A site that mixes arginines and amide side chains with exposed leucine and valine asks two things of a binder: to cover the nonpolar surface and to leave the neighbouring polar groups with partners. Here that site belonged to an NADPH-dependent FMN reductase-like domain-containing protein from Sphingomonadaceae, and the binder was a helical minibinder of 88 residues.

Target sequence: MTVIATSARRGSLASFENAYAVAIQLRENTGIDQFVVGTDNPLQPFRVSRCRPQHPEHLLAMVA

Starting binder: SKKEKKIKKLAREVVKIMKKHLKKAPQFKSQVKYLEEALEEGDIEDIIDILEFIYEEMQQFLENSKDPELRKIYKALIKILEKFKKLQ

Backbone model:
Amino acid sequence: MTVIATSARRGSLASFENAYAVAIQLRENTGIDQFVVGTDNPLQPFRVSRCRPQHPEHLLAMVA
Amino acid sequence: SKKEKKIKKLAREVVKIMKKHLKKAPQFKSQVKYLEEALEEGDIEDIIDILEFIYEEMQQFLENSKDPELRKIYKALIKILEKFKKLQ
């Protein structure tokens, strides 16, 4: 079993809180609703998209 | 070290491109902040970790973007990050 070591800053970038902040910024800049999406990738568990997620990704939040 | 200097140079190139496009790609804001902080502190392990995160995230952005201007930006960043990956 391999454990991937990450820095505190890497962890902050990969956090839900950062993804949500990014979604707010994108919503403000574009005028388009943003979705925070959960992924199965442990290195990038959260991402922001203009599109609703499709399985196996799942919706965690919407910034309208 | 020579390898560390090259990595720092590539990280500064990444910051430069991201800052140039912050209006179009506001999602770069936190990546720039943390990468600049790591560069200022000279923390090479932190810089490497952040660059690896950015590399994977740019690939995801490229796969999911249809905007030609953003795709060009993501591709430019990916090219720099591939040079970084080859140093490792």

All structures and outcomes were computational predictions, unconfirmed by experiment. Each design was built from the current lead, initially the starting binder, and compared with it. Mutations were made only in the binder.

## Design 1: helix 3

With glutamine in place of Glu52 and Glu57, and asparagine in place of Phe53, predicted recognition was poorer than in the current lead. Phe53 had covered the target's Arg10, Leu13, Ala14 and Gln44, whereas both glutamates were peripheral. No reliable complex emerged. Losing the ring was a plausible cause, though two negative charges went with it.

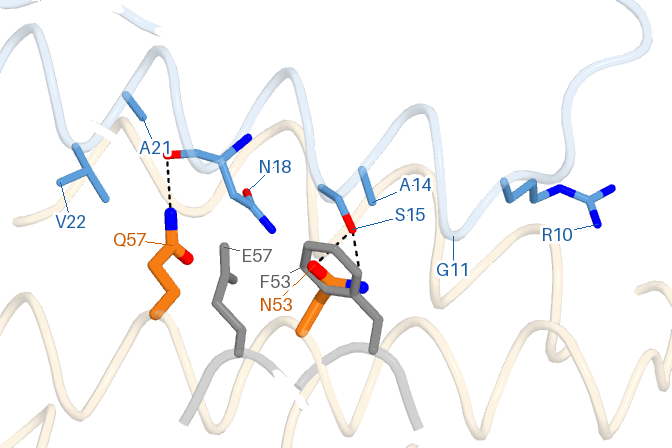
Asparagine in place of Phe53 and glutamine in place of Glu57, with old side chains gray, new ones orange and target residues, including Arg10, Ala14 and Asn18, blue. Each close-up shows one of several predicted models, with close polar atoms joined by dashes; the text goes by what most predictions agree on, which may be fewer bonds.

## Design 2: helices 2 and 3

Once alanine stood in place of Glu41 and valine in place of Phe53, modelled recognition deteriorated. The mutations removed a salt bridge to the target's Arg9 and shrank the side chain covering its Leu13. The binder could not be placed confidently, and either loss could have been responsible.

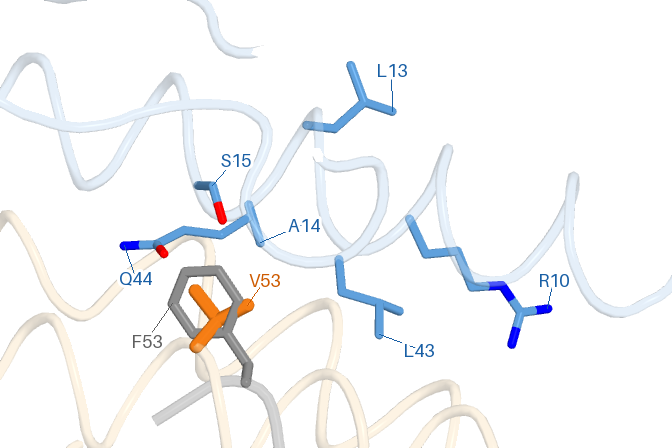
Valine in place of Phe53, near target Arg10, Leu13 and Ala14.

## Design 3: helices 2 and 3

For aspartate in place of Tyr34 and glycine in place of Glu56, predicted binding went down. Tyr34 had lain across the target's Arg9, Ser12 and Leu13, while Glu56 had only grazed a target loop. The new contacts were too uncertain to read.

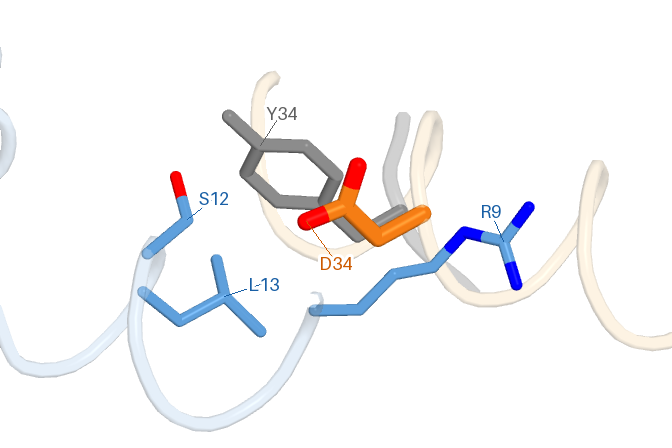
Aspartate in place of Tyr34, near target Arg9, Ser12 and Leu13.

## Design 4: the same positions

The variant with valine in place of Tyr34 and glycine in place of Glu56 looked neither better nor worse in prediction. Val34 still met the target's Arg9 and Leu13, although binder Ile50 lost its contact with that leucine. Only position 34 distinguished this design from the previous one, suggesting that the patch accepted a small hydrophobic group more readily than a carboxylate, which is costly to strip of water.

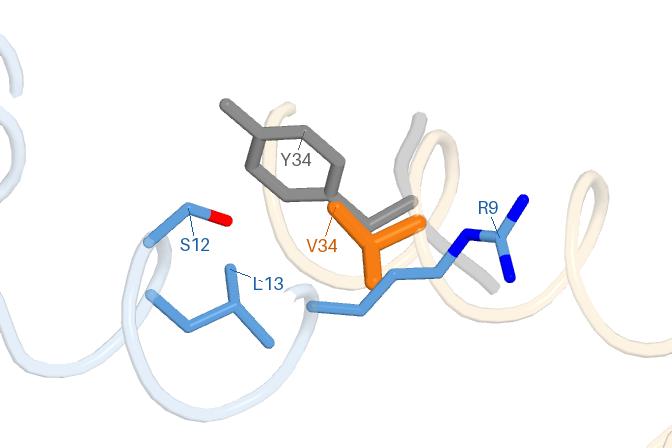
Valine in place of Tyr34, near target Arg9, Ser12 and Leu13.

## Design 5: helices 2 and 3

In this binder, tryptophan in place of Glu41, leucine in place of Ile50 and aspartate in place of Glu56 reduced predicted binding. Glu41 had paired with the target's Arg9, and Ile50 had rested against its Arg9 and Leu13. Without a dependable pose, lost charge could not be separated from altered shape.

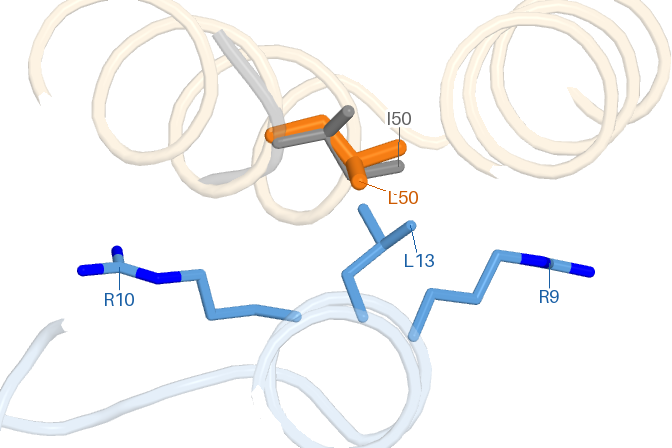
Leucine in place of Ile50, overlaid on the earlier pose beside target Arg9, Arg10 and Leu13.

## Design 6: helices 2 and 3

The computed change in binding for tyrosine in place of Gln27 and glutamate in place of Asp49 was an increase. Gln27 had leaned on the target's Leu26 alone, but Tyr27 spanned its Val22, Gln25 and Leu26, with a backbone hydrogen bond to Gln25. Binder Phe61 also reached target Val22. Glu49 kept the aspartate's contacts with target Ser7 and Arg10, so wider nonpolar coverage seemed the likelier explanation. Both mutations were carried forward.

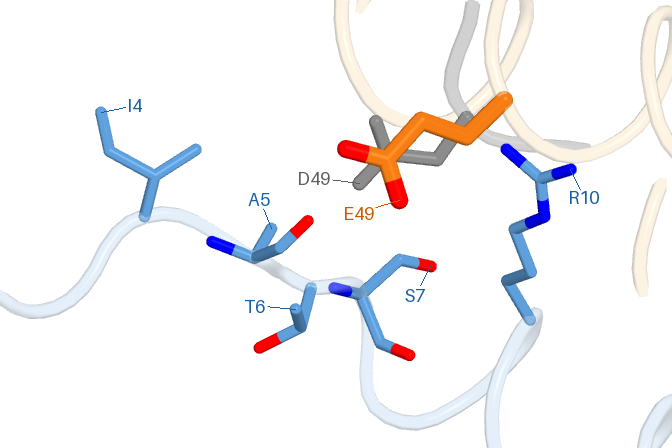
Glutamate in place of Asp49, near target Thr6, Ser7 and Arg10.

## Design 7: helices 1 and 3

With leucine in place of both Lys24 and Asn64, and valine in place of Ile50, predicted recognition was far poorer. Lys24 and Asn64 had made backbone hydrogen bonds to the target's Asn29 and Arg50, respectively, and valine trimmed a side chain lying against its Arg9 and Leu13. No trustworthy pose showed which mattered.

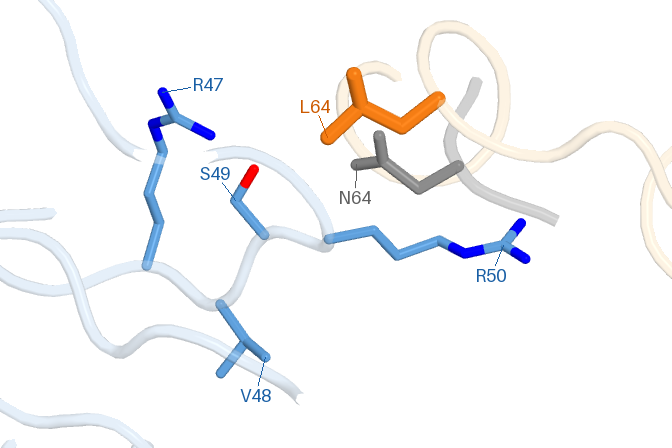
Leucine in place of Asn64, near target Val48, Ser49 and Arg50.

## Design 8: helix 3

When glutamine was put in place of Glu56 and valine in place of Asn64, modelled recognition deteriorated sharply. Gln56 stayed peripheral. Val64 touched the target's Leu26 and Arg50 but lacked the backbone hydrogen bond to that arginine, and binder Pro26 left target Asn29. Added nonpolar contact apparently did not repay these losses.

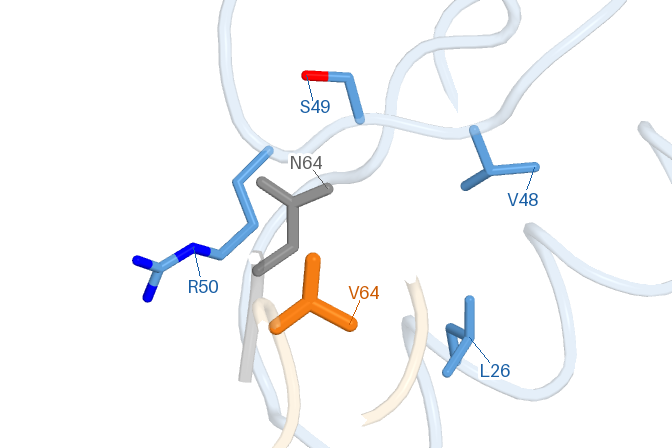
Valine in place of Asn64, near target Leu26, Ser49 and Arg50.

## Design 9: helices 2 and 3

For glutamate in place of Tyr27, phenylalanine in place of Gln31 and asparagine in place of Glu56, predicted binding fell steeply. Glu27 kept the target's Leu26 and hydrogen-bonded to its Asn29, but gave up its Val22 and Gln25. Phe31 settled against target Leu13, and Asn56 remained marginal. Trading a ring for a charge beside nonpolar surface probably outweighed the gains.

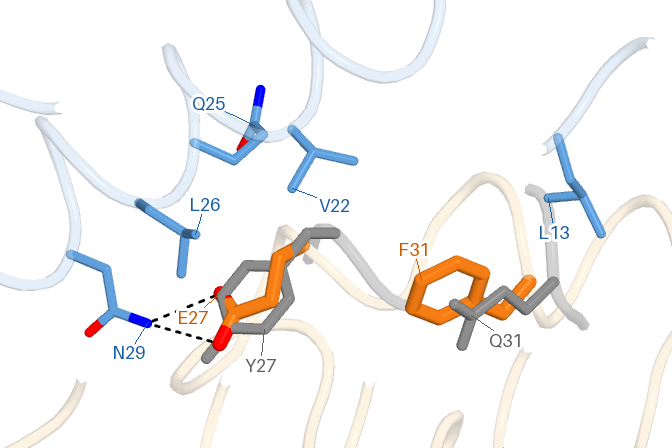
Glutamate in place of Tyr27 and phenylalanine in place of Gln31, near target Leu13, Val22 and Leu26.

## Design 10: helix 3

The variant with isoleucine in place of Phe53, phenylalanine in place of Glu57 and serine in place of Asn64 looked like a far worse binder in prediction. It removed the ring over the target's Leu13 and Ala14, added bulk near its Gln44 and shortened the partner of its Arg50. The pose was uncertain, leaving the cause unresolved.

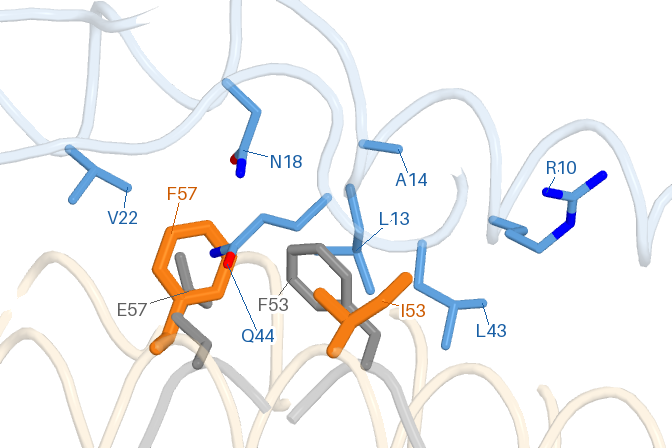
Isoleucine in place of Phe53 and phenylalanine in place of Glu57, near target Leu13, Ala14 and Gln44.

## Design 11: helices 2 and 3

Arginine in place of both Ala38 and Gln60 greatly reduced predicted binding. Ala38 had brushed the target's Arg9, and Gln60 its Gln44 and Arg47. Each new positive charge would thus have sat near a target arginine, so repulsion was plausible, though no firm pose supported it.

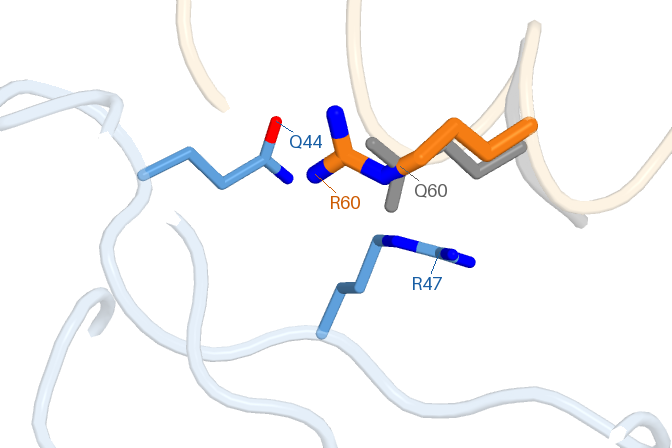
Arginine in place of Gln60, overlaid on the earlier pose beside target Gln44 and Arg47.

## Design 12: helices 1 and 2

The computed change in binding for methionine in place of Lys24 and lysine in place of Tyr27 was a large decrease. No convincing complex formed in the model. A flexible, charged lysine probably covered the target's Val22 and Leu26 poorly, but the backbone bond from position 24 to target Asn29 may also have suffered.

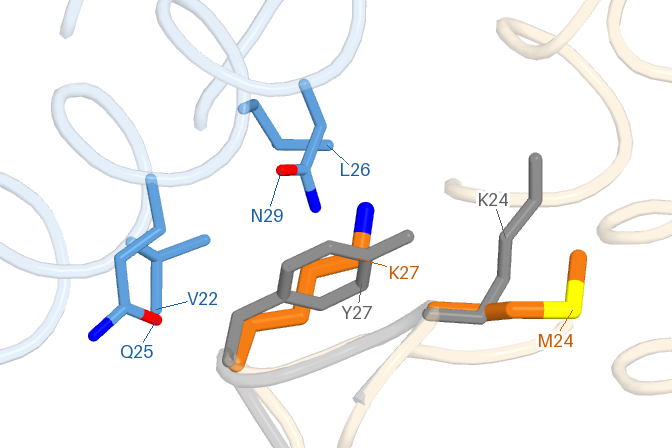
Lysine in place of Tyr27 and methionine in place of Lys24, overlaid on the earlier pose beside target Val22, Leu26 and Asn29.

## Design 13: helices 2 and 4

With proline in place of Ser30 and glutamate in place of Ala76, predicted recognition improved over the current lead. Pro30 lost serine's hydrogen bond to the target's Asn18 and only skimmed the surface, while binder Pro26 shifted from target Asn29 to Gln25. Position 76 had no lasting contact before or after. The contacts did not explain the gain, although proline may have usefully restricted the backbone. Both mutations were kept.

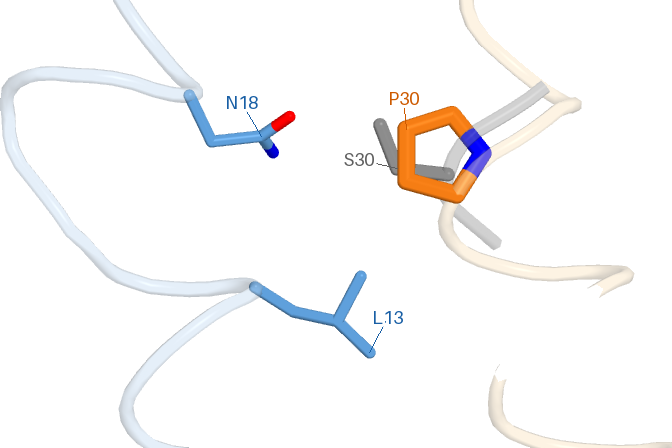
Proline in place of Ser30, near target Leu13 and Asn18.

## Design 14: helices 2 and 3

Once glycine stood in place of Pro26, asparagine in place of Ala38 and aspartate in place of Glu52, modelled recognition deteriorated severely. Pro26 had rested on target Gln25, Ala38 had grazed target Arg9, and Glu52 had formed a salt bridge with target Arg10. Glycine may have cost both packing and rigidity, but the binder's placement was too doubtful to tell.

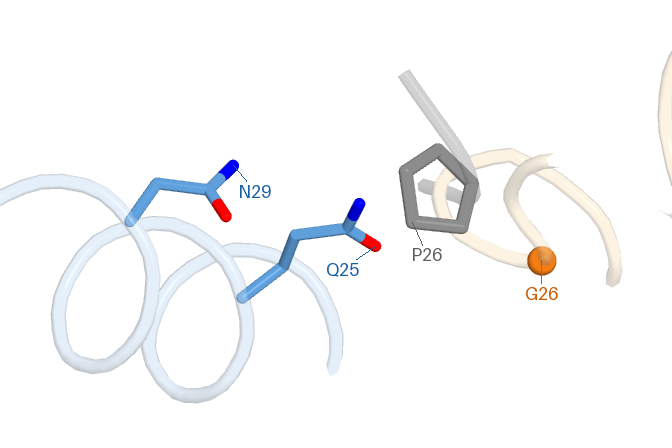
Glycine in place of Pro26, near target Gln25 and Asn29.

## Design 15: helices 3 and 4

For aspartate in place of Glu52, glutamine in place of Glu56 and methionine in place of Lys85, predicted binding went up. Asp52 kept the salt bridge to the target's Arg10 and also nestled against it. Gln56, whose amide can both donate and accept hydrogen bonds, bonded to target Asn41 and lay against its Gln44. Met85 made no steady contact. All three were carried forward. Asp52 and Gln56 had each appeared in a losing design, which suggested that their companions or context had been at fault there.

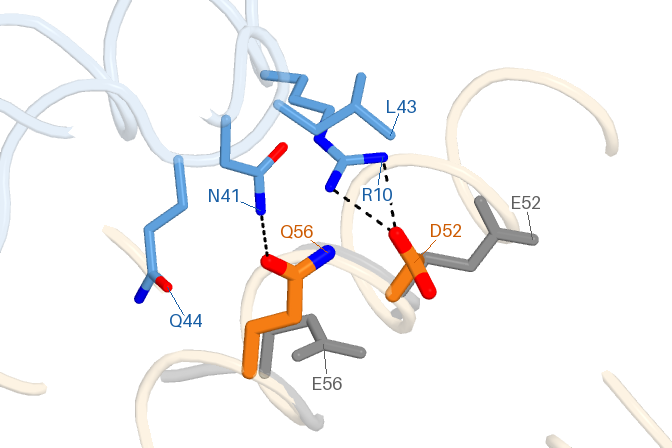
Glutamine in place of Glu56 and aspartate in place of Glu52, near target Arg10, Asn41 and Gln44.

## Design 16: helix 3

The variant with arginine in place of Glu57 and methionine in place of Phe61 looked about equal to the current lead in prediction. Position 57 swapped a hydrogen bond to the target's Gln44 for one to its Asn18, and Met61 reached its Leu26 as well as Val22. Binder Gln31 and Phe53 also gained contacts, without net benefit. Neither mutation was kept.

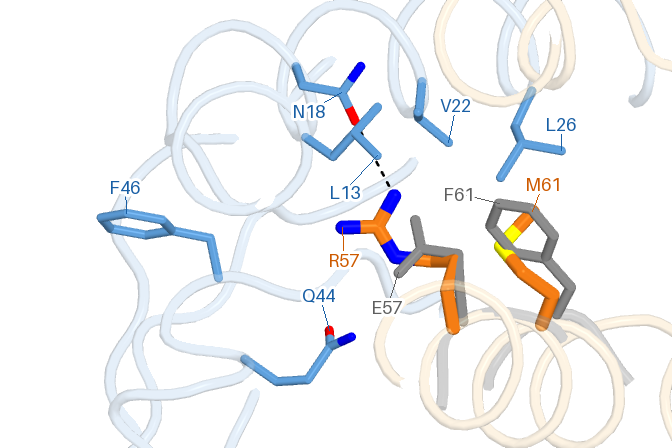
Arginine in place of Glu57 and methionine in place of Phe61, near target Asn18, Val22, Leu26 and Gln44.

## Design 17: helix 3

In this binder, arginine in place of Glu57 and valine in place of Asn64 strongly reduced predicted binding. In the current lead, Asn64 hydrogen-bonded to the backbone of target Val48, touched its Ser49 and made a backbone bond to its Arg50. Val64 merely leaned on that arginine. Arg57 again bonded to target Asn18, while binder Gln56 lost its bond to target Asn41. Since Arg57 had just been tolerated, valine was the stronger suspect.

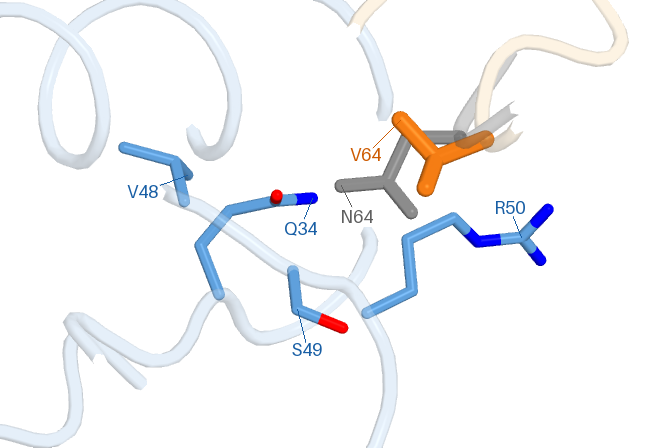
Valine in place of Asn64, near target Val48, Ser49 and Arg50.

## Design 18: helices 1 and 3

The computed change in binding for glutamate in place of Lys2 and valine in place of Asn64 was a large decrease. Position 2 had no persistent target contact in either form, and Val64 again forfeited the hydrogen bonds to the target's Val48 and Arg50. This was the clearest sign that the target's strand needed a polar partner, which valine's hydrocarbon side chain could not supply.

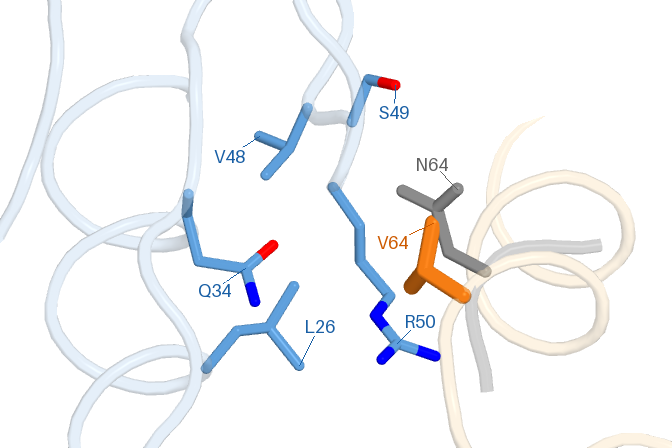
Valine in place of Asn64, near target Leu26, Val48, Ser49 and Arg50.

## Design 19: helices 2 and 3

With lysine in place of both Tyr34 and Asp52, and tyrosine in place of Ala38, predicted recognition was far poorer. Tyr34 had covered the target's Arg9 and Leu13 and hydrogen-bonded to its Ser12, while Asp52 had paired with its Arg10. No credible pose remained. The lysines may have repelled those arginines, and Tyr38 may have crowded target Arg9.

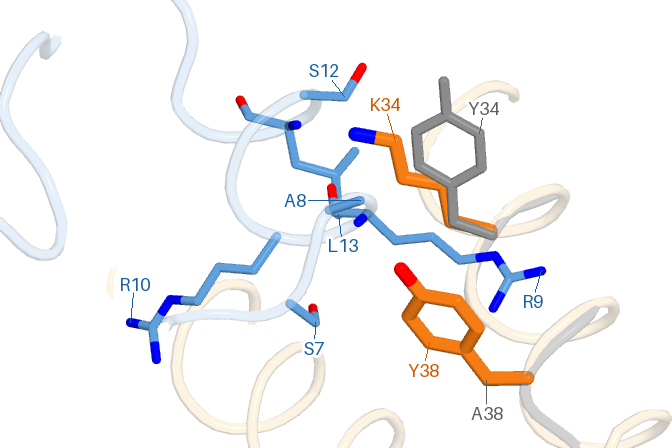
Lysine in place of Tyr34 and tyrosine in place of Ala38, overlaid on the earlier pose beside target Arg9, Ser12 and Leu13.

## What the predictions favored

Design 15 was the best overall, with a confidently modelled interface and far better predicted binding than the start. It carried Tyr27, Pro30, Glu49, Asp52, Gln56, Glu76 and Met85.

Final binder: SKKEKKIKKLAREVVKIMKKHLKKAPYFKPQVKYLEEALEEGDIEDIIEILDFIYQEMQQFLENSKDPELRKIYKELIKILEKFMKLQ

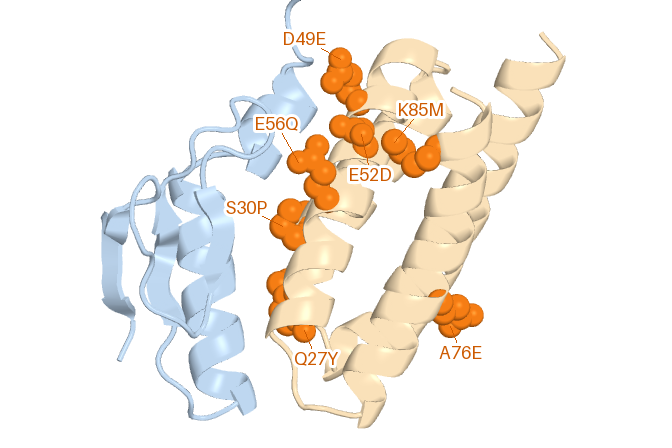
The final complex, with the target pale blue, the binder pale orange and side chains that differ from the start as orange spheres.

The predictions favored acids around the target's helical arginines: binder Glu37, Glu41 and Asp46 for Arg9, and binder Glu49 and Asp52 for Arg10. They also favored nonpolar cover, with binder Tyr34, Ile50 and Phe53 over target Leu13, and binder Pro26, Tyr27 and Phe61 over the target's Val22, Gln25 and Leu26. Valine at 34 and methionine at 61 were tolerated in the combinations tried. Amides suited the target's loop and strand, with binder Gln56 beside its Asn41 and, most persuasively, binder Asn64 along its Val48 to Arg50.

The predictions disfavored designs with a hydrophobic residue at binder position 64, a charge at 27 or 34, no ring at 53, or new positive charges facing the target's arginines. Because every design combined mutations, these preferences for single positions remained inferences.